Client: My target is a LysR family transcriptional regulator from Catenulispora acidiphila, possibly just one domain, and my binder is a nanobody.

Target sequence: MEPLDLRLVWALLAVAEEQSITRAAARLYVSQQTLSAQIQRLERVLGVELLSRSPRGVTLTAAGRELVAYGSGLSTELDELVVRLRAVAAAEEGTMLPA

Starting nanobody: QVQLVESGGGLVQPGGSLRLSCAASGFTVGTYTMGWFRQDPGKEREFVAALSAFTGRTAYADSVKGRFTISRDNAKNTLYLQMNNPKPEDTAVYYCARSDLIGITRRPEDYDYWGQGTQVTVSS

Co-folded model of the target and the binder:
Amino acid sequence: MEPLDLRLVWALLAVAEEQSITRAAARLYVSQQTLSAQIQRLERVLGVELLSRSPRGVTLTAAGRELVAYGSGLSTELDELVVRLRAVAAAEEGTMLPA
Amino acid sequence: QVQLVESGGGLVQPGGSLRLSCAASGFTVGTYTMGWFRQDPGKEREFVAALSAFTGRTAYADSVKGRFTISRDNAKNTLYLQMNNPKPEDTAVYYCARSDLIGITRRPEDYDYWGQGTQVTVSS
């Protein structure tokens, strides 16, 4: 099974945060076509539809909303992990060089 | 099943305050764009305020800016409209609504689910 690529999840989060495929693509420095293809790839990996466009704007399926909600929490947890890893590394340096 | 139940309407004095609540069931409020609309008898529903899915960006009708505040409490799965300094022209039935669009929309036709409404009357 192909592992879930978190960059595809981040692409979907960007669309949700910007409320626009156009603005999300600009934020990610990719074309709208590239961003749409990334989301379609995510949908194929997961076997579910997540997002659609209409003349009214961008909509999310129920699965898409679940993924955005989960992915937002995961992004926060990963940010916290990075902070923790940096603190652990700094503590090792401080132990070797006591004040 | 998706349900929206408004409450908190009633009689309020000009310059007072009132908070409307919209209890949602069958979905998570924070993951949908939500709106408040109001309607006088015989007229079309008028946009009051909206709160976007996820990010919680807000938009207000010009007539209520600075006086009304839309918010949500995800733990209670409830949308609010805080009405400060209400005026007689704010008298209407207020409706809570949900849209599948992730962005702000002011158009009633973009909202798929509606509550039964709650009456707000601002006395003279």
């Amino acid at each position: 099974m192909e592992p879930l690529d978190l960059r595809l999840v981040w692409a979907l989060l960007a669309v949700a945060e910007e409320q626009s495929i156009t603005r999300a693509a600009a934020r990610l420095y990719v074309s709208q076509q590239t961003l749409s293809a990334q989301i379609q790839r995510l949908e194929r990996v997961l076997g579910v539809e997540l997002l659609s466009r209409s003349p009214r704007g961008v909509t999310l399926t129920a699965a898409g909303r679940e993924l955005v909600a989960y992915g937002s929490g995961l992004s926060t947890e990963l940010d916290e992990l990075v902070v923790r890893l940096r603190a652990v590394a700094a503590a090792e340096e401080g132990t070797m060089l006591p004040a | 099943q998706v349900q929206l139940v408004e409450s908190g309407g009633g009689l309020v004095q000009p310059g007072g305050s009132l908070r409307l609540s919209c209890a949602a069931s069958g979905f998570t409020v924070g993951t949908y764009t939500m709106g408040w609309f109001r309607q006088d008898p015989g007229k079309e529903r008028e946009f009051v305020a909206a709160l976007s899915a996820f990010t919680g960006r807000t938009a207000y009708a010009d007539s209520v800016k600075g006086r009304f505040t839309i918010s949500r409490d995800n733990a209670k799965n409830t949308l609010y409209l805080q009405m400060n300094n209400p005026k007689p022209e704010d008298t209407a039935v207020y409706y809570c609504a949900r849209s599948d669009l992730i962005g702000i929309t002011r158009r009633p036709e973009d909202y798929d689910y509606w509550g039964q409404g709650t009456q707000v009357t601002v006395s003279s």

Where is the site?

Consultant: With both chains numbered sequentially, it spans the target's helical residues Val15 to Glu18, Arg65, Val68 and Ala69, a strand from Gly57 to Leu60, and loop residues Gln19, Ser20 and Arg56. Every structure and outcome here is a model's prediction, untested by experiment.

Client: What does the nanobody mutation Ile102Leu do in CDR3?

Consultant: It is predicted to bind about equally well, so the start remains the working design. Ile102 nestles among the target's Val15, Gln19, Val58 and Leu60, and its backbone hydrogen-bonds to Gln19 and Val58. Leucine is similarly hydrophobic, though its placement is uncertain.

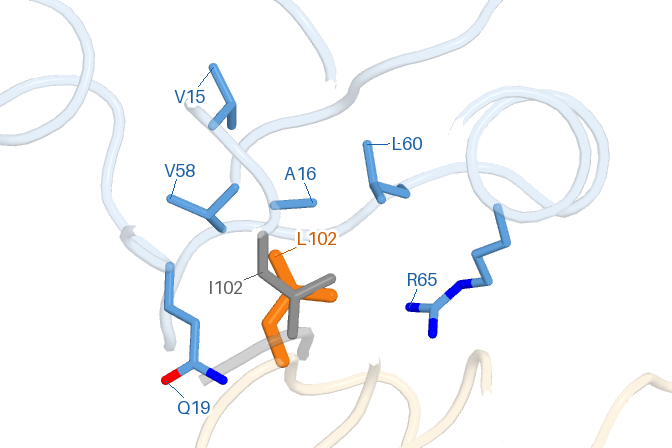
Ile102Leu near the target's Val15, Gln19, Val58 and Leu60, with the old side chain gray, the new one orange and target residues blue. Only one of the repeated predictions is pictured each time, with dashes for its possible hydrogen bonds; some don't hold up in repeat predictions, and the text doesn't count them.

Client: And Tyr32Glu, in CDR1?

Consultant: Predicted binding is worse. Tyr32 lies against the target's Arg65. Glutamate could in principle pair with arginine, but no reliable arrangement emerges, suggesting that the ring is more useful here than an opposite charge.

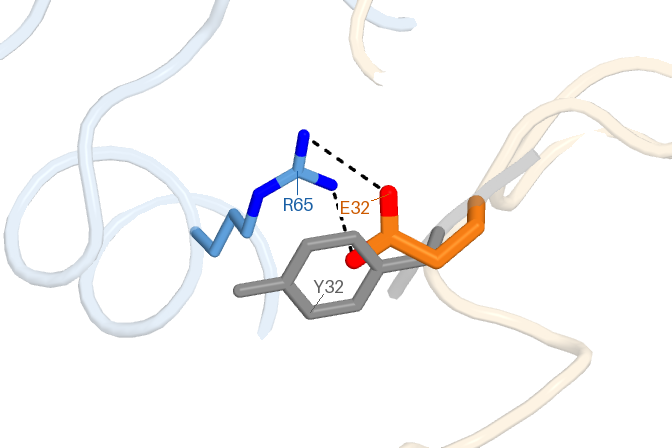
Tyr32Glu beside the target's Arg65.

Client: What about Gly103Arg, in CDR3?

Consultant: This is predicted to bind better and becomes the working design. Glycine only grazes the target's Gln19, whereas arginine rests against it and hydrogen-bonds to the backbone of the target's Arg56. Its length and polar tip probably help. The nanobody's Arg57 also gains contact with Gln19, including a hydrogen bond.

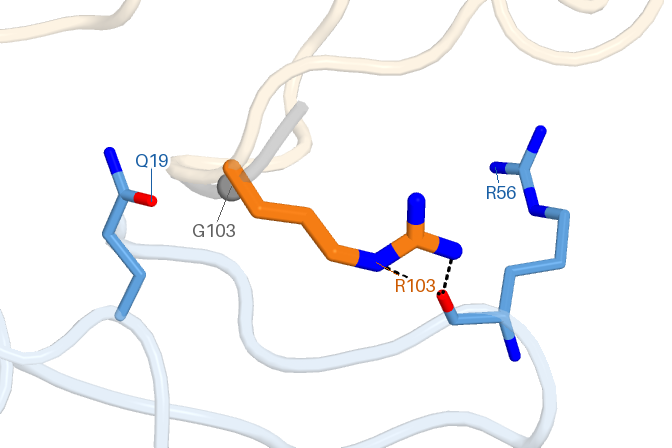
Gly103Arg with the target's Gln19 and Arg56.

Client: How does Thr31Asn/Ala53Gly fare, across CDR1 and CDR2?

Consultant: The pair is predicted to bind worse. Thr31 touches the target's Arg65 and hydrogen-bonds to it through its own backbone, while Ala53 brushes Gln19 and Arg65. The variant's position is unclear, and either mutation could be responsible.

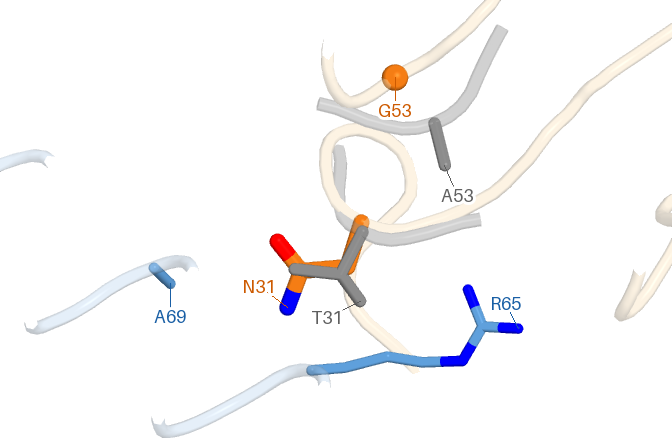
Thr31Asn/Ala53Gly near the target's Arg65 and Ala69.

Client: And Thr55Val/Arg103Tyr, in CDR2 and CDR3?

Consultant: Binding is expected to be far worse, with no dependable model of the complex. Valine removes the hydroxyl from Thr55, which lies against the target's Glu17, and tyrosine may not reproduce Arg103's bond to the target backbone. Their effects cannot be separated.

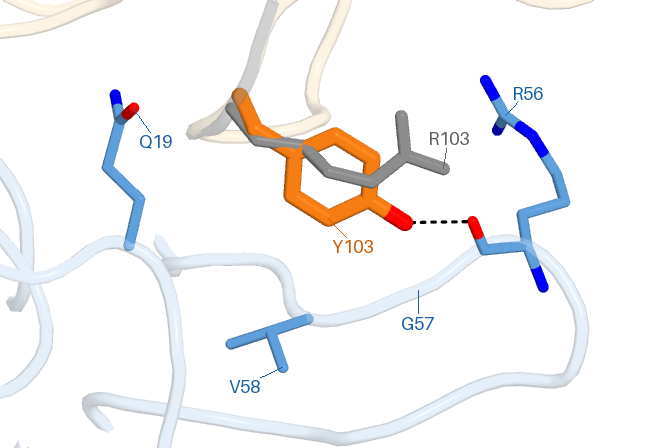
Arg103Tyr with the target's Gln19, Arg56, Gly57 and Val58.

Client: What happens with Phe54Leu, in CDR2?

Consultant: It is predicted to bind worse. Phe54 sits among the target's Ala16, Leu60, Arg65 and Val68. Leucine cannot be placed reliably, but it probably covers this largely hydrophobic patch less fully than a ring.

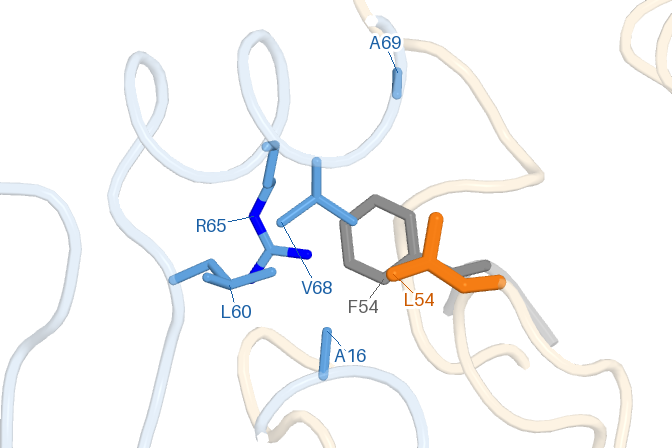
Phe54Leu among the target's Ala16, Leu60, Arg65, Val68 and Ala69.

Client: And Tyr32Phe?

Consultant: Predicted binding is essentially unchanged, so the working design keeps tyrosine. Phenylalanine still lies against the target's Arg65, suggesting that the hydroxyl is dispensable. The nanobody's Asp100 gains contact with the target's Thr59, without evident benefit.

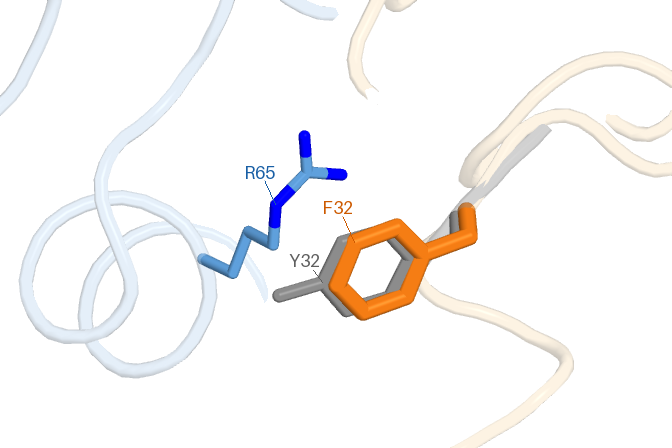
Tyr32Phe beside the target's Arg65.

Client: What of Arg57Glu/Asp110Gln, in CDR2 and CDR3?

Consultant: Together they are predicted to bind much worse. The nanobody's Arg57 hydrogen-bonds to the target's Gln19 and Glu17 backbone, and Asp110 forms a salt bridge with the target's Arg56. Glutamate may be repelled by Glu17 and Glu18, while glutamine lacks the bridging charge. With the complex poorly defined, either explanation is possible.

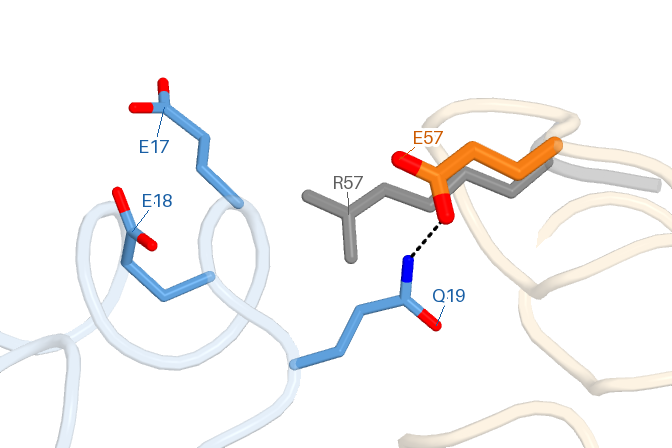
Arg57Glu near the target's Glu17, Glu18 and Gln19.

Client: How about Leu101Ile, in CDR3?

Consultant: The prediction is for worse binding. Leu101 rests on the target's Arg56 and Gly57. Isoleucine branches nearer the backbone and may fit there awkwardly, although its contacts are unresolved.

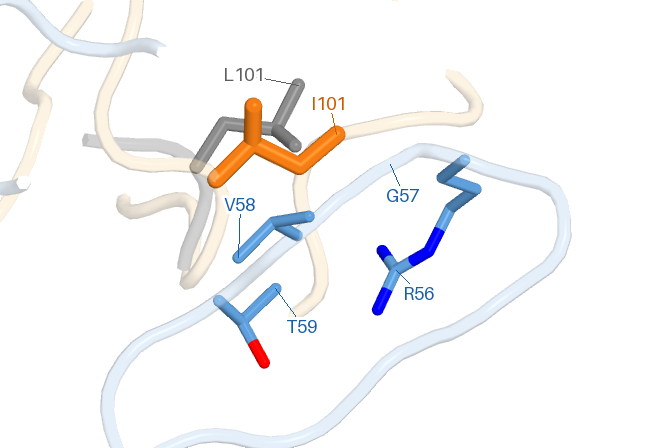
Leu101Ile along the target's Arg56 to Thr59.

Client: And Tyr32Asp/Leu101Tyr?

Consultant: That variant is predicted to bind far worse, and it finds no convincing placement. It removes the ring beside the target's Arg65 and adds bulk by Arg56 and Gly57. Both could hurt, but neither mutation is tried alone.

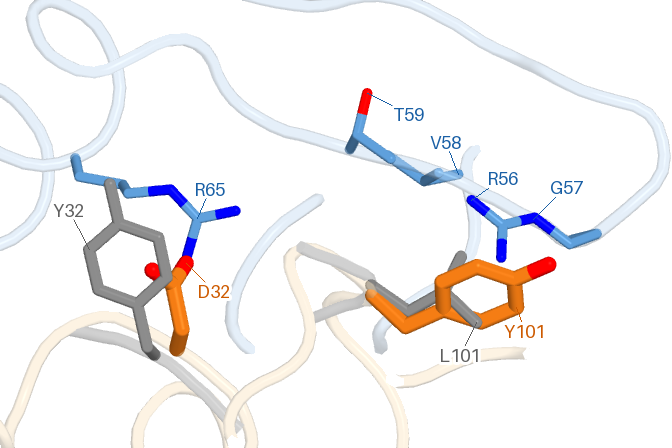
Tyr32Asp/Leu101Tyr laid onto the earlier design's pose, with the target's Arg56 to Thr59 and Arg65.

Client: What does Ala53Asp do in CDR2?

Consultant: Much worse binding is predicted. Alanine makes only glancing contact with the target's Gln19 and Arg65, which hardly explains so large a loss. Aspartate's position is uncertain; perhaps there is no room for a larger, charged group.

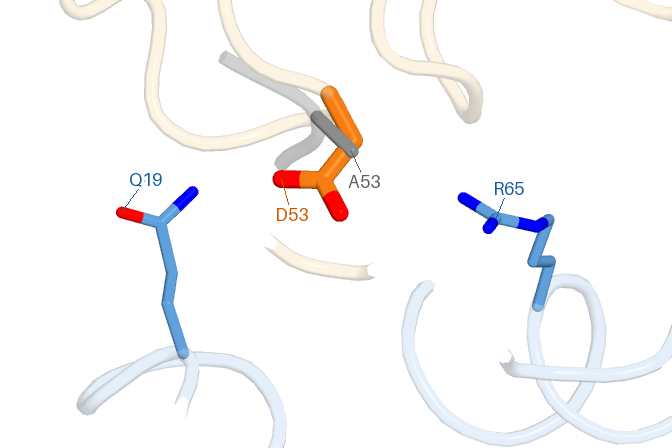
Ala53Asp near the target's Gln19 and Arg65.

Client: And Ser99Asn, in CDR3?

Consultant: It is predicted to bind better and joins Arg103 in the working design. Serine has no consistent target contact, and asparagine just reaches the target's Arg56. The nanobody's Asp100 gains a salt bridge with Arg56, and both Asp100 and Ile102 now touch the target's Thr59. Meanwhile, the nanobody's Arg57 and Ile102 lose the target's Gln19 and Ala16, respectively. The benefit may come from CDR3 settling differently.

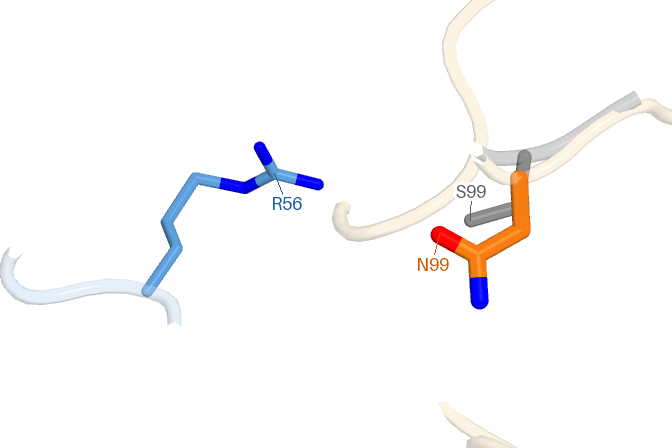
Ser99Asn near the target's Arg56.

Client: What about Phe54Val/Asp100Glu?

Consultant: This combination is expected to bind far worse. Valine is much smaller than the ring it replaces. Glutamate keeps the charge, but its length could disturb Asp100's contacts with the target's Arg56, Thr59 and Arg65. No trustworthy structure emerges, and neither mutation is isolated.

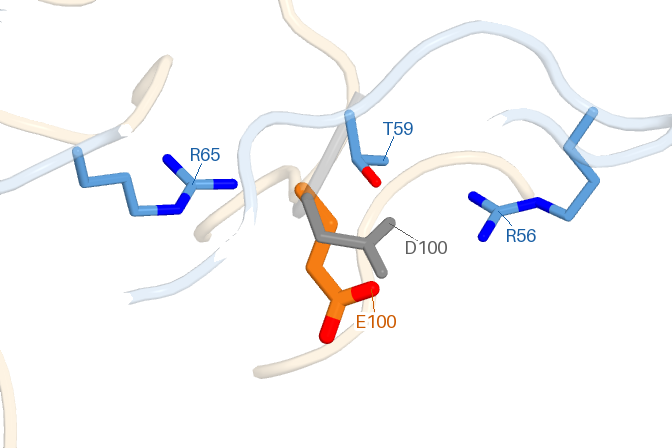
Asp100Glu with the target's Arg56, Thr59 and Arg65.

Client: And Tyr32Phe/Thr33Val, both in CDR1?

Consultant: The pair is predicted to bind far better, and both enter the working design. Phe32 keeps the contact with the target's Arg65, while neither threonine nor valine at 33 steadily touches the target. The nanobody's Arg103 gains contact with the target's Gln19 but loses its bond to Arg56, and Asp110 loses its salt bridge. These contacts don't explain the gain. Tyr32Phe alone was neutral in an earlier design, so Val33 may contribute, perhaps by shaping the loops, but it is never tried alone.

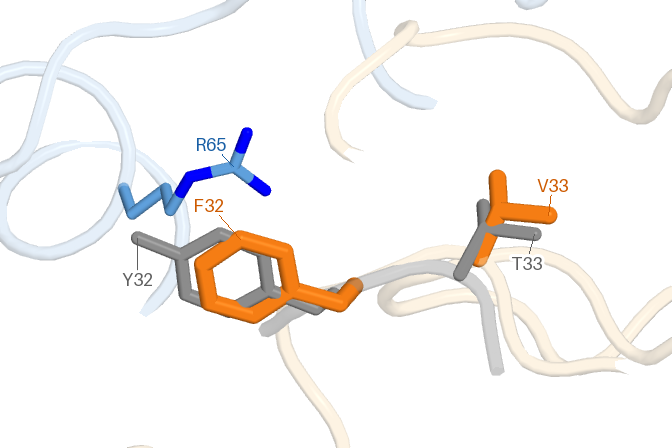
Tyr32Phe/Thr33Val near the target's Arg65.

Client: How does Phe54Tyr compare?

Consultant: It is predicted to bind worse. Tyrosine keeps the target's Ala16, Leu60 and Val68, reaches Ala69, and trades side-on contact with Arg65 for a hydrogen bond to its backbone. The nanobody's Asn99 loses a hydrogen bond it now has with the target's Arg56. Accommodating the hydroxyl may cost more than it returns.

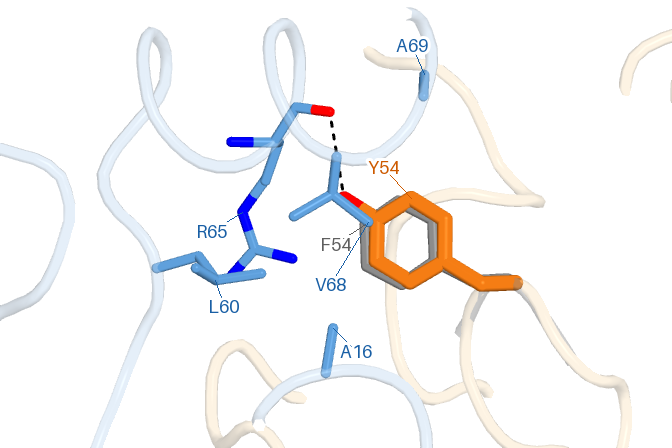
Phe54Tyr among the target's Ala16, Leu60, Arg65, Val68 and Ala69.

Client: And Phe54Leu in this working design?

Consultant: Again, predicted binding is worse. Leucine holds on to the target's Ala16 and Val68 but loses Leu60 and Arg65, supporting the idea that it underfills the patch.

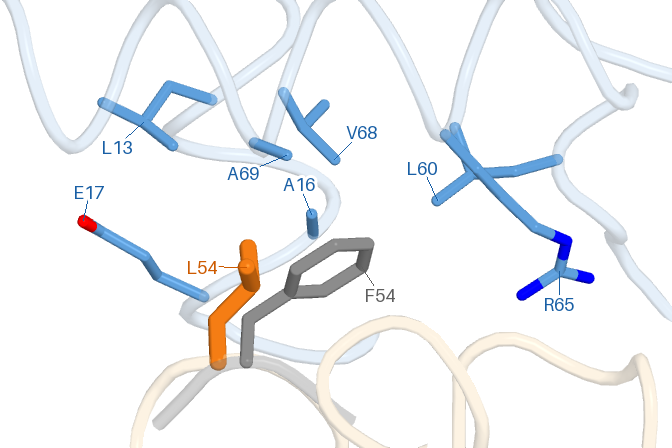
Phe54Leu with nearby target residues, including Ala16, Leu60, Arg65 and Val68.

Client: Which design is best overall?

Consultant: The one carrying Tyr32Phe/Thr33Val/Ser99Asn/Gly103Arg. It is predicted to bind far better than the start, with a confidently modelled interface.

Final nanobody: QVQLVESGGGLVQPGGSLRLSCAASGFTVGTFVMGWFRQDPGKEREFVAALSAFTGRTAYADSVKGRFTISRDNAKNTLYLQMNNPKPEDTAVYYCARNDLIRITRRPEDYDYWGQGTQVTVSS

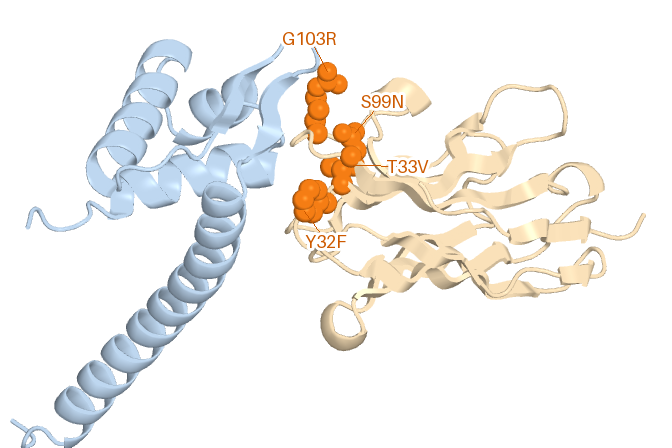
The final complex, with the target pale blue, the nanobody pale orange and side chains that differ from the start as orange spheres.

Client: So what does this target want from a binder?

Consultant: The predictions favor phenylalanine at nanobody position 54, covering the target's Ala16, Leu60, Arg65 and Val68, and an aromatic ring at 32 against Arg65, best in these trials as Phe32 with Val33. In CDR3, they favor Asn99 and Asp100 as polar partners for the target's Arg56, Leu101 over Arg56 and Gly57, and a branched hydrophobic residue at 102, where isoleucine pairs backbone to backbone with the target's Val58. Arginine at 103 suits the target's Gln19, and the nanobody's Arg57 complements its acidic Glu18.

They argue against acidic residues at 32 or 53, leucine or tyrosine at 54, and isoleucine at 101. Changes at 31, 55, 57, 100 and 110 lose ground only in pairs, so those warnings are less certain.